Mutations in a minibinder against tRNA pseudouridine synthase B

A lone phenylalanine stood out among the many arginines on one face of the target, tRNA pseudouridine synthase B, an enzyme that converts uridine to pseudouridine in tRNA. A 93-residue minibinder was mutated against this protein, with each mutant built from and compared with the working design, meaning the best design so far. All structures and effects on binding described here were computed, and none was measured.

Target sequence: MHDRGAACRGDAGRARGGPRCARRRPRGASRRGIEEVSQKVGASGVLVVDKGPGATSFDVVARVRRQLRVRRVGHAGTLDPGATGVLPVLIGEATKLTPYLVDQDKEYVAMVRFGLTTDTHDISGRVLAETTVSRLERHLLVEACRPFIGRIKQVPPMYSALHHEGRRLYELAREGIVVHREPREVIVRSIVVEEVSPPRATLRVVCGKGTYVRVLAADLGAALGYGAAVERLVRCRVGPFDLADAMPWADVTDGDAELMWSRLKPPESALVGWRRITLDDRAAHAFMHGQAVELPAPASGEDGAHVRVHGAAGALIGVGAVIAGGRQVKPLRILHADRPGTRVLPA

Starting binder sequence: EKEVNFLLQKKLPESMIIVYPEDDEEDEELDEKATKVGKLIEKLFSSPKPEEVMKELEELGVEFEEPDENDEEVVDIMGDPENALKIRFKHKD

Predicted complex (target, then binder):
């Protein structure tokens, strides 16, 4: 009847794509309304965004929320305003998977300016020193990078008499307290020198969580004797997601919500490579109420190993830990299905 | 021999979850607040006066919540609370 799938939403807040119905309808209009599909409430998943320069990670989350009209939105892996690249945005129940994405490796391409030291370790900061770069050659830079690959330990900080465990940093900020946090061991998997064009070089860095590429670059410049600051930073990958998965920032800001829904990945896309356990309806029900459940066959792997847990229909219902010698799985995160009557995007 | 001083670096939370008001869909005012909030969060731990930044955030109706500890769907919560930020905008702005 109606469709005028034509329900072009040409609102001022939408950018491109012109009249949607014209674009989409070679075949006549009708069926279910496109707007019902475009306005799904309660859907959960991961939208991978290529964050543009100048936007904060918060700006990306806020914009995704506005365009899709979702109530719970988060991101996994803050990216500085001046940097660009992959920012996974988690929607709905998928926000419960945030810790598991934050823990995954990242890959960056950094253009590093040598001979400059700044207070922020990037070129936008206040200049603290400038030094002539006498030699910046590929083989020298490769050798200088080697000590920064692997597990990097830091000198233990002075222990503060004020304990900050159990108190969140925003609580301390409310009181005007600045906390000296204990540094953590970080893992740099690789540093590849891709290009050297003095006084600059381009480095590709693969690293674990908590690694600050700007600090790594500054330390490298200090080791070379003339300092360094990051001029441009692109995050090419967060865990399973790379730039090919990512929706360009212009498409997010210019706001064709239907395109954004079409790019939404299922929640389990955040857990690629995890062992899968599928439960029958009875066990899935118990799992979703927080109960450890028996497995029909023992799972391999050590007790405590994380697994992704699916119901009989194939949807991800949570994250669990293997226990009891592989005979049971205990819930760690539970993802509830969308409400009845709410549709997920069509297959 | 390698030292990294995280306290003197620009510090941002590693992840963020935002819970928007349940009943308020029209939100151009909320979008303006969200833009201001994002900028203030970026300044929060790099400002020499973080208590003033916190006051501005609170005046915009931002409440900070513990991530995941009160999640009614999970018995065991894992994560690094120092690196996650969960905020809620109040219903009545």

The starting design could not be placed on the target with confidence, so its residues had no dependable contacts.

Mutant 1. F6P/E22D put proline in the binder's first strand and shortened an acidic side chain in a loop. Predicted binding was unchanged, and the binder still lacked a reliable position. Proline removes a backbone NH and usually suits a strand poorly, but such a cost may have been hidden when there was no defined interface to lose. Neither mutation was kept.

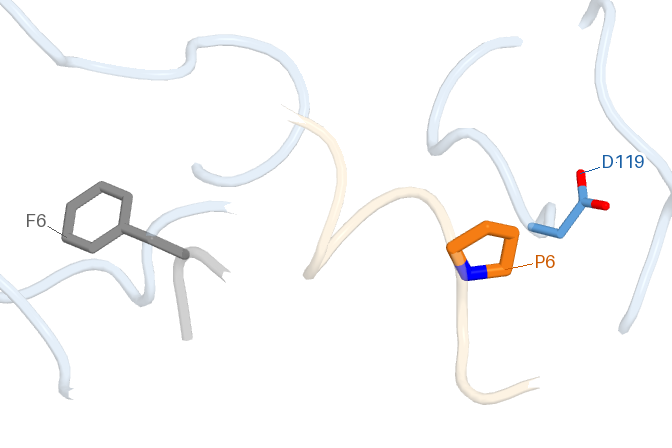
F6P is shown with target D119, with the old side chain gray, the new one orange and the target's residues blue, as in the other close-ups. Here and below, any dashes link polar atoms that lie close in one sampled model; the discussion ignores those that don't recur across predictions.

Mutant 2. V4T exchanged a valine in the first strand for a similarly branched residue bearing a hydroxyl. This left predicted binding essentially unchanged. No credible docking emerged, and the starting sequence remained the working design.

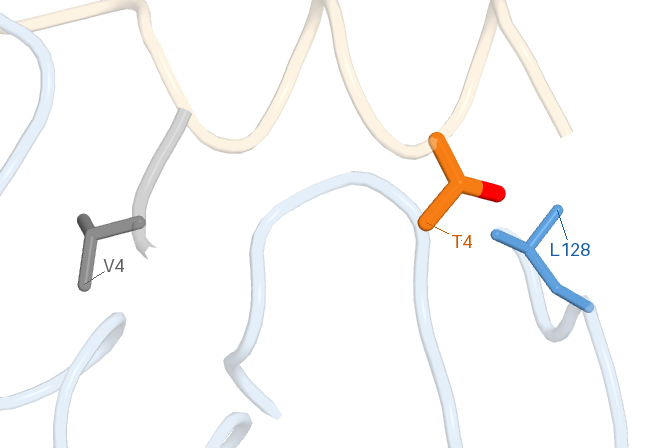
V4T is shown with target L128.

Mutant 3. K11P replaced a flexible, positively charged loop residue with proline. There was no appreciable change in predicted binding. Stiffening the loop and removing the charge were apparently not enough to settle the binder on the target, and the mutation was dropped.

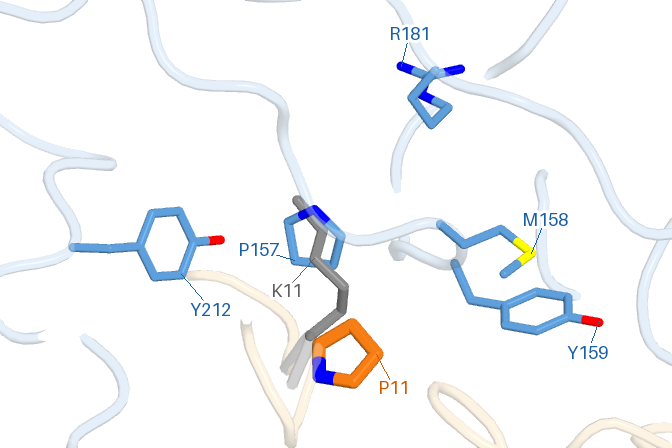
K11P is shown with target P157, M158, Y159, R181 and Y212.

Mutant 4. L44M/E51Q placed a more flexible hydrophobic residue in the first helix and neutralized an acid in the second. Predicted binding stayed about the same. The placement remained too uncertain for contacts to be interpreted, and the pair was not retained.

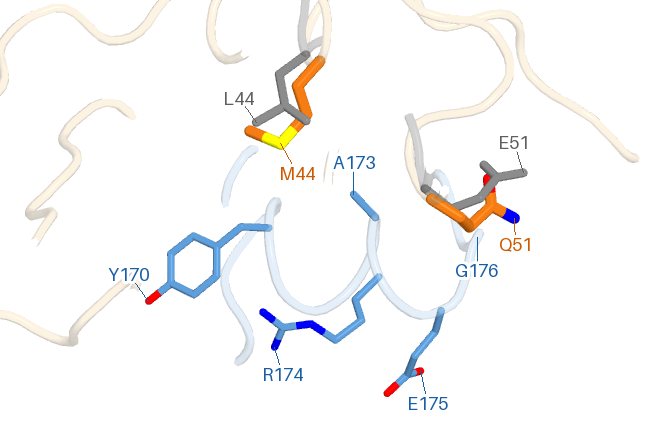
L44M/E51Q is shown with target Y170, A173, R174, E175 and G176.

Mutant 5. V4T/F64I combined the earlier threonine with an aromatic-to-aliphatic exchange in the third strand. The pair left predicted binding unchanged. The binder again found no defined site, and the starting design stood.

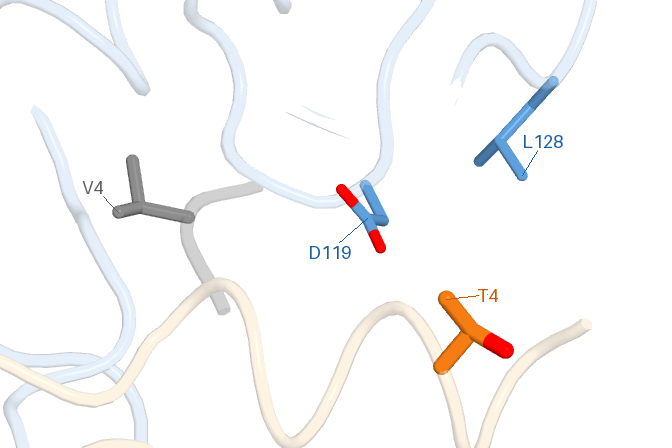
V4T is shown with target D119 and L128.

Mutant 6. M78D/N83Q introduced an acid into the third helix and lengthened a loop amide, at positions that had no established partners. Predicted binding was greatly improved, and this mutant became the working design. The binder now docked in a defined position, with Q83 resting against target P99 and hydrogen bonding to target R333, while D78 made no lasting contact. The longer reach of glutamine may have helped, as may the added negative charge near a basic surface, but this comparison could not separate the two.

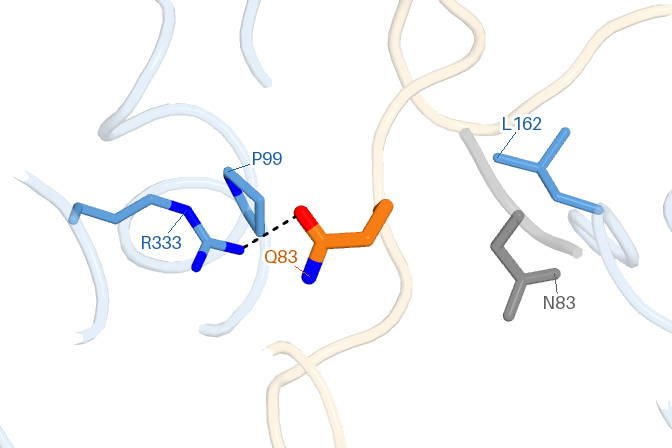
N83Q is shown with target P99, L162 and R333.

Mutant 7. E14Q/K39G altered a loop and the first helix. Binder E14 had hydrogen bonded through its backbone to target T78 and packed against V102, whereas binder K39 had no consistent partner. Predicted binding was reduced, and the pair was discarded. Q14 kept those contacts and added a backbone bond to target G77, but the binder shifted. Its F45 moved from target L169 to Y159 and S160, its M54 left target Y170, and its D80 lost a hydrogen bond to target Y100. Glycine may have loosened the helix, although an effect of E14Q could not be excluded.

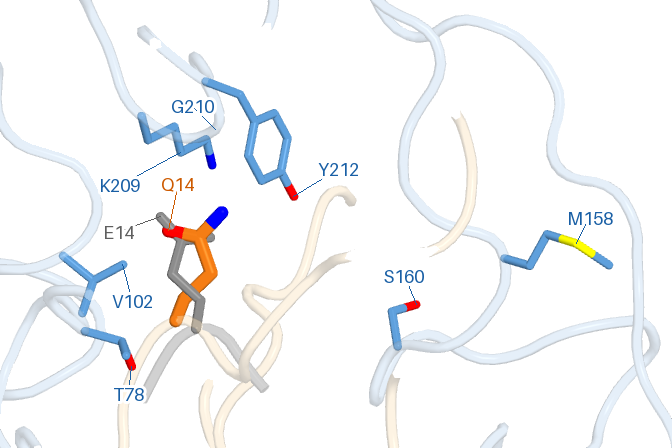
E14Q is shown with target T78, V102, M158, S160, K209 and Y212.

Mutant 8. L85F/K86R changed adjacent residues in the fourth strand, where L85 had packed against target L162 and K86 had lain near the similarly charged target R72. The mutations reduced predicted binding and were not carried forward. Neither new side chain held a contact, and the binder moved, separating its F45 from target L169 and its P50 and E51 from target G176. The rigid ring may have fitted poorly into the space used by leucine, while arginine preserved a positive charge in basic surroundings.

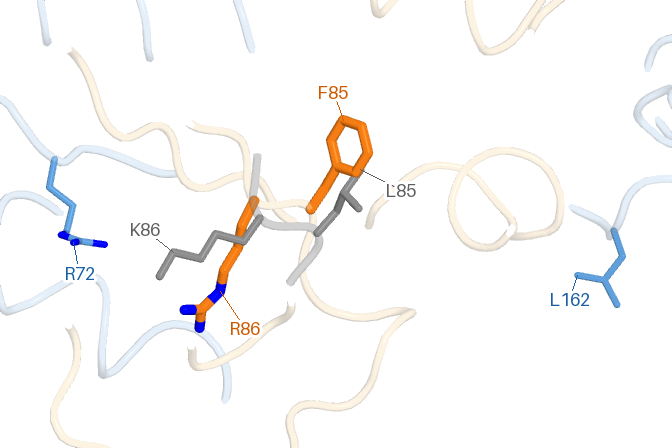
L85F/K86R is shown with target R72 and L162.

Mutant 9. E73M/E82N neutralized two acids. E73, in the third helix, had formed salt bridges with target K96 and R339 and lain against I334 and H336. E82, in a loop, had paired with target R184 and touched S160. Predicted binding was sharply reduced, so the working design stood. The mutant could no longer be docked reliably, which suggested that charge pairing had helped to locate the binder, without showing which acid mattered more.

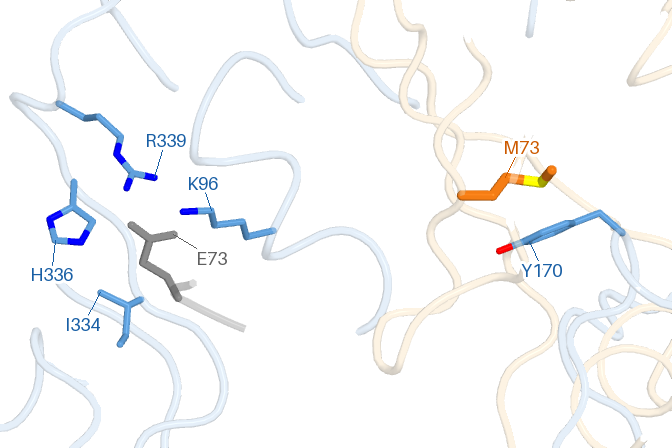
E73M is shown with target K96, Y170, I334, H336 and R339.

Mutant 10. S47N/E58R enlarged a loop serine that had only grazed target V178 and reversed the charge of a second-helix glutamate paired with target R174. A large reduction in predicted binding followed, and both mutations were rejected. The binder lost its defined placement. Replacing a salt bridge with repulsion between arginines was a plausible cause, although E58R was not tested alone.

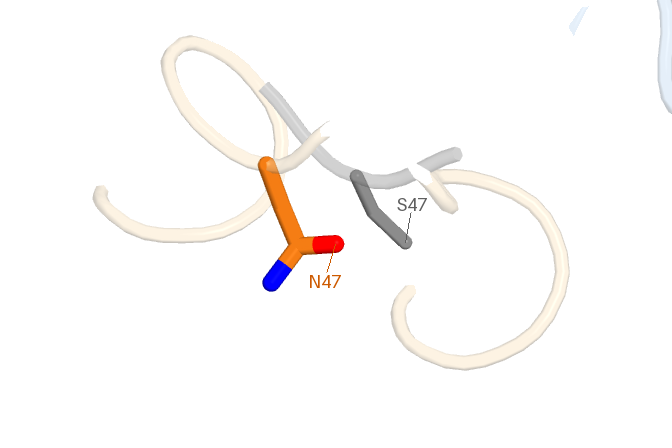
S47N is shown with no target residue close enough to be drawn.

Mutant 11. E42Y/A84Y introduced tyrosines into the first helix and fourth strand. E42 had no persistent contact, and A84 had just brushed target T98 and P99. Predicted binding was reduced, and neither tyrosine was kept. Y42 reached target P81, but Y84 made no closer contact than alanine had. The binder shifted and gained polar contacts, including a salt bridge from its E72 to target R339, while its F45 lost target L169 and its D80 lost target Y100 and R333. The added bulk may have displaced interactions worth more than those it created.

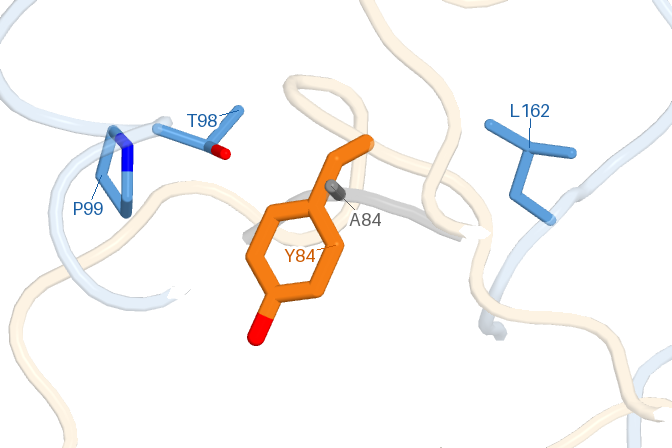
A84Y is shown with target T98, P99 and L162.

Mutant 12. K11D/I17L reversed the charge of a loop lysine with no regular partner and changed the branching of a second-strand residue that had packed against target T95. Predicted binding improved by a wide margin, making this the working design. L17 contacted target R72 and V73 as well as T95, whereas D11 only skimmed target S160. As the binder repositioned, its L8 met target L162 and its T35 met target A62. Binder D31 switched from target R66 to R65, and binder D27 lost its salt bridges to R65 and R69. Leucine may have fitted the target strand better, and aspartate may have suited the site's positive charge, but neither effect was isolated.

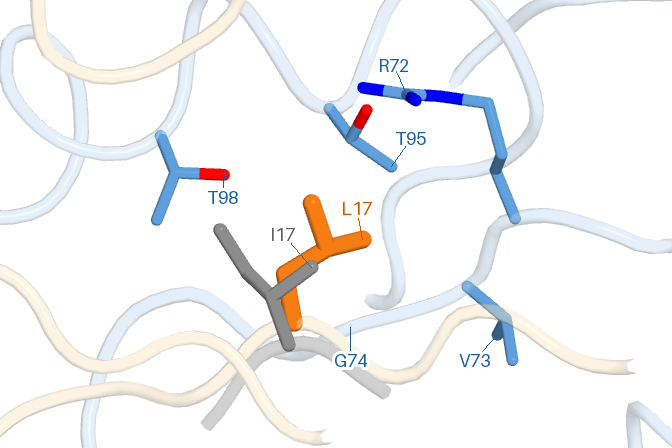
I17L is shown with target R72, V73, G74, T95 and T98.

Mutant 13. D78M restored the original methionine in the third helix, where D78 had by then acquired a backbone hydrogen bond to target R333. Predicted binding was improved, and the reversion joined the working design. M78 kept the same bond, so its direct contacts did not explain the gain. Elsewhere, binder I77 packed against target R72 and binder P13 against target A161, and binder E66 moved away from the like charge of target E171. Against this, binder D76 approached target E93 and binder E22 lost its salt bridge to target R71. The result hinted that N83Q had been the useful part of mutant 6, although the background had since changed.

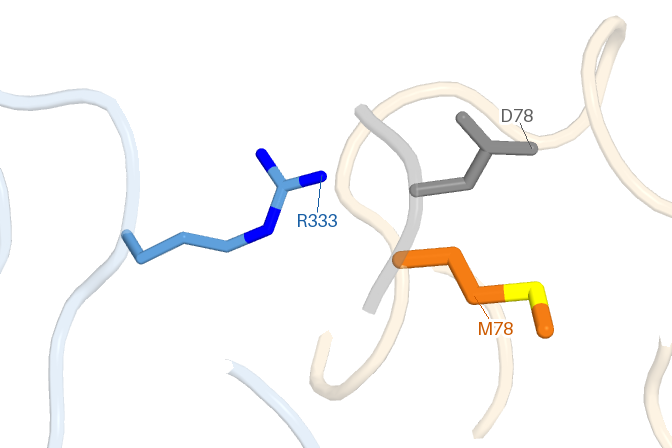
D78M is shown with target R333.

Mutant 14. E66D shortened a loop glutamate that had packed against target R168, formed a salt bridge with it and hydrogen bonded to target Y170. Predicted binding was effectively unchanged, and glutamate was retained. D66 preserved the interactions with R168 but lost the bond to Y170, suggesting that this hydrogen bond contributed little.

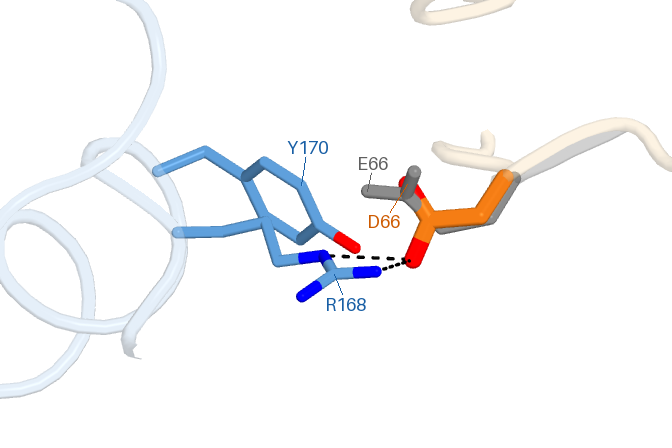
E66D is shown with target R168 and Y170.

Mutant 15. P13D/M16F replaced a loop proline that had rested on target S160 and A161, and a second-strand methionine that had touched target F58 and paired with the backbone of H75. The mutant was about level with the working design in predicted binding and was not adopted. D13 formed a salt bridge with target R184, hydrogen bonded to T78 and Y212, and packed against M158 and Y212. F16 kept methionine's contacts and also packed against target H75. The binder shifted, gaining backbone bonds to target S160 but losing those from its K10 to target L162 and its E14 to target T78. These gains and losses probably offset one another.

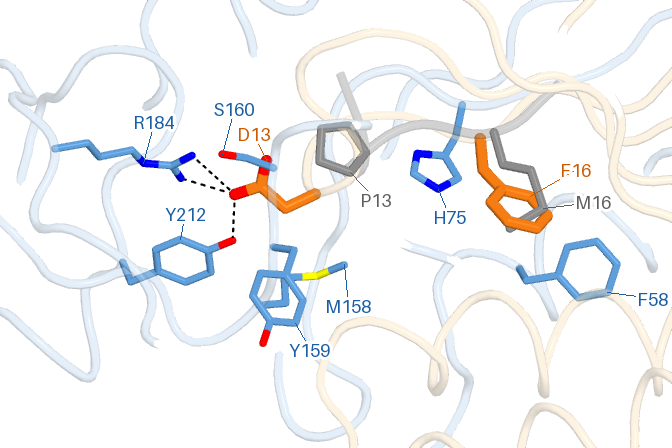
P13D/M16F is shown with target F58, H75, M158, S160, R184 and Y212.

The best design overall was mutant 13, which differed from the start by K11D/I17L/N83Q and had a confidently modelled interface and greatly improved predicted binding.

Final binder sequence: EKEVNFLLQKDLPESMLIVYPEDDEEDEELDEKATKVGKLIEKLFSSPKPEEVMKELEELGVEFEEPDENDEEVVDIMGDPEQALKIRFKHKD

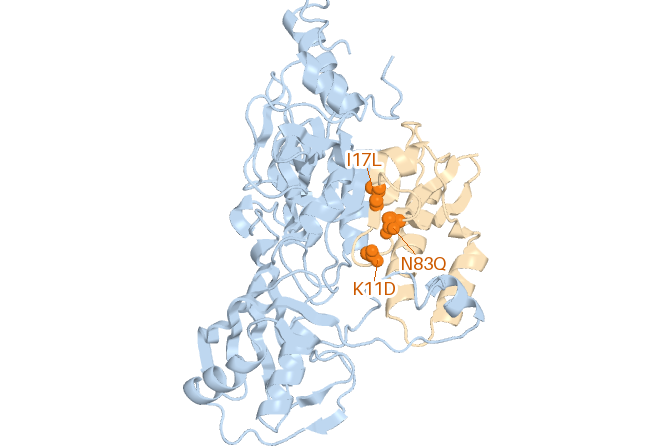
The whole final complex is shown with the target pale blue, the binder pale orange and the side chains of K11D/I17L/N83Q as orange spheres.

The predictions favored a binder whose M16, I18 and Y20 paired their backbones with target H75, V73 and R71, with further backbone bonds from binder K10, E14 and F45. Hydrophobic binder residues F6, M16 and I18 gathered around target F58, while binder F45, M54, F64 and L85 covered the patch formed by target L162, L169 and Y170. Acids complemented the basic surface, with binder D24 facing target R69, E58 facing R174, E66 facing R168, E73 facing R71 and R72, and D76 facing R72 and K96. Many of these roles rested on the modelled structure alone.

Among the tested binder positions, the predictions favored leucine at 17 together with aspartate at 11, methionine over aspartate at 78, and either acid at 66. Glutamine at 83 accompanied the first defined docking, although it held no clear contact in the final complex. On the evidence of paired mutations, the changes to avoid were removing or reversing the acids at 58, 73 and 82, placing glycine at helical position 39, and adding aromatic bulk at 42, 84 and 85.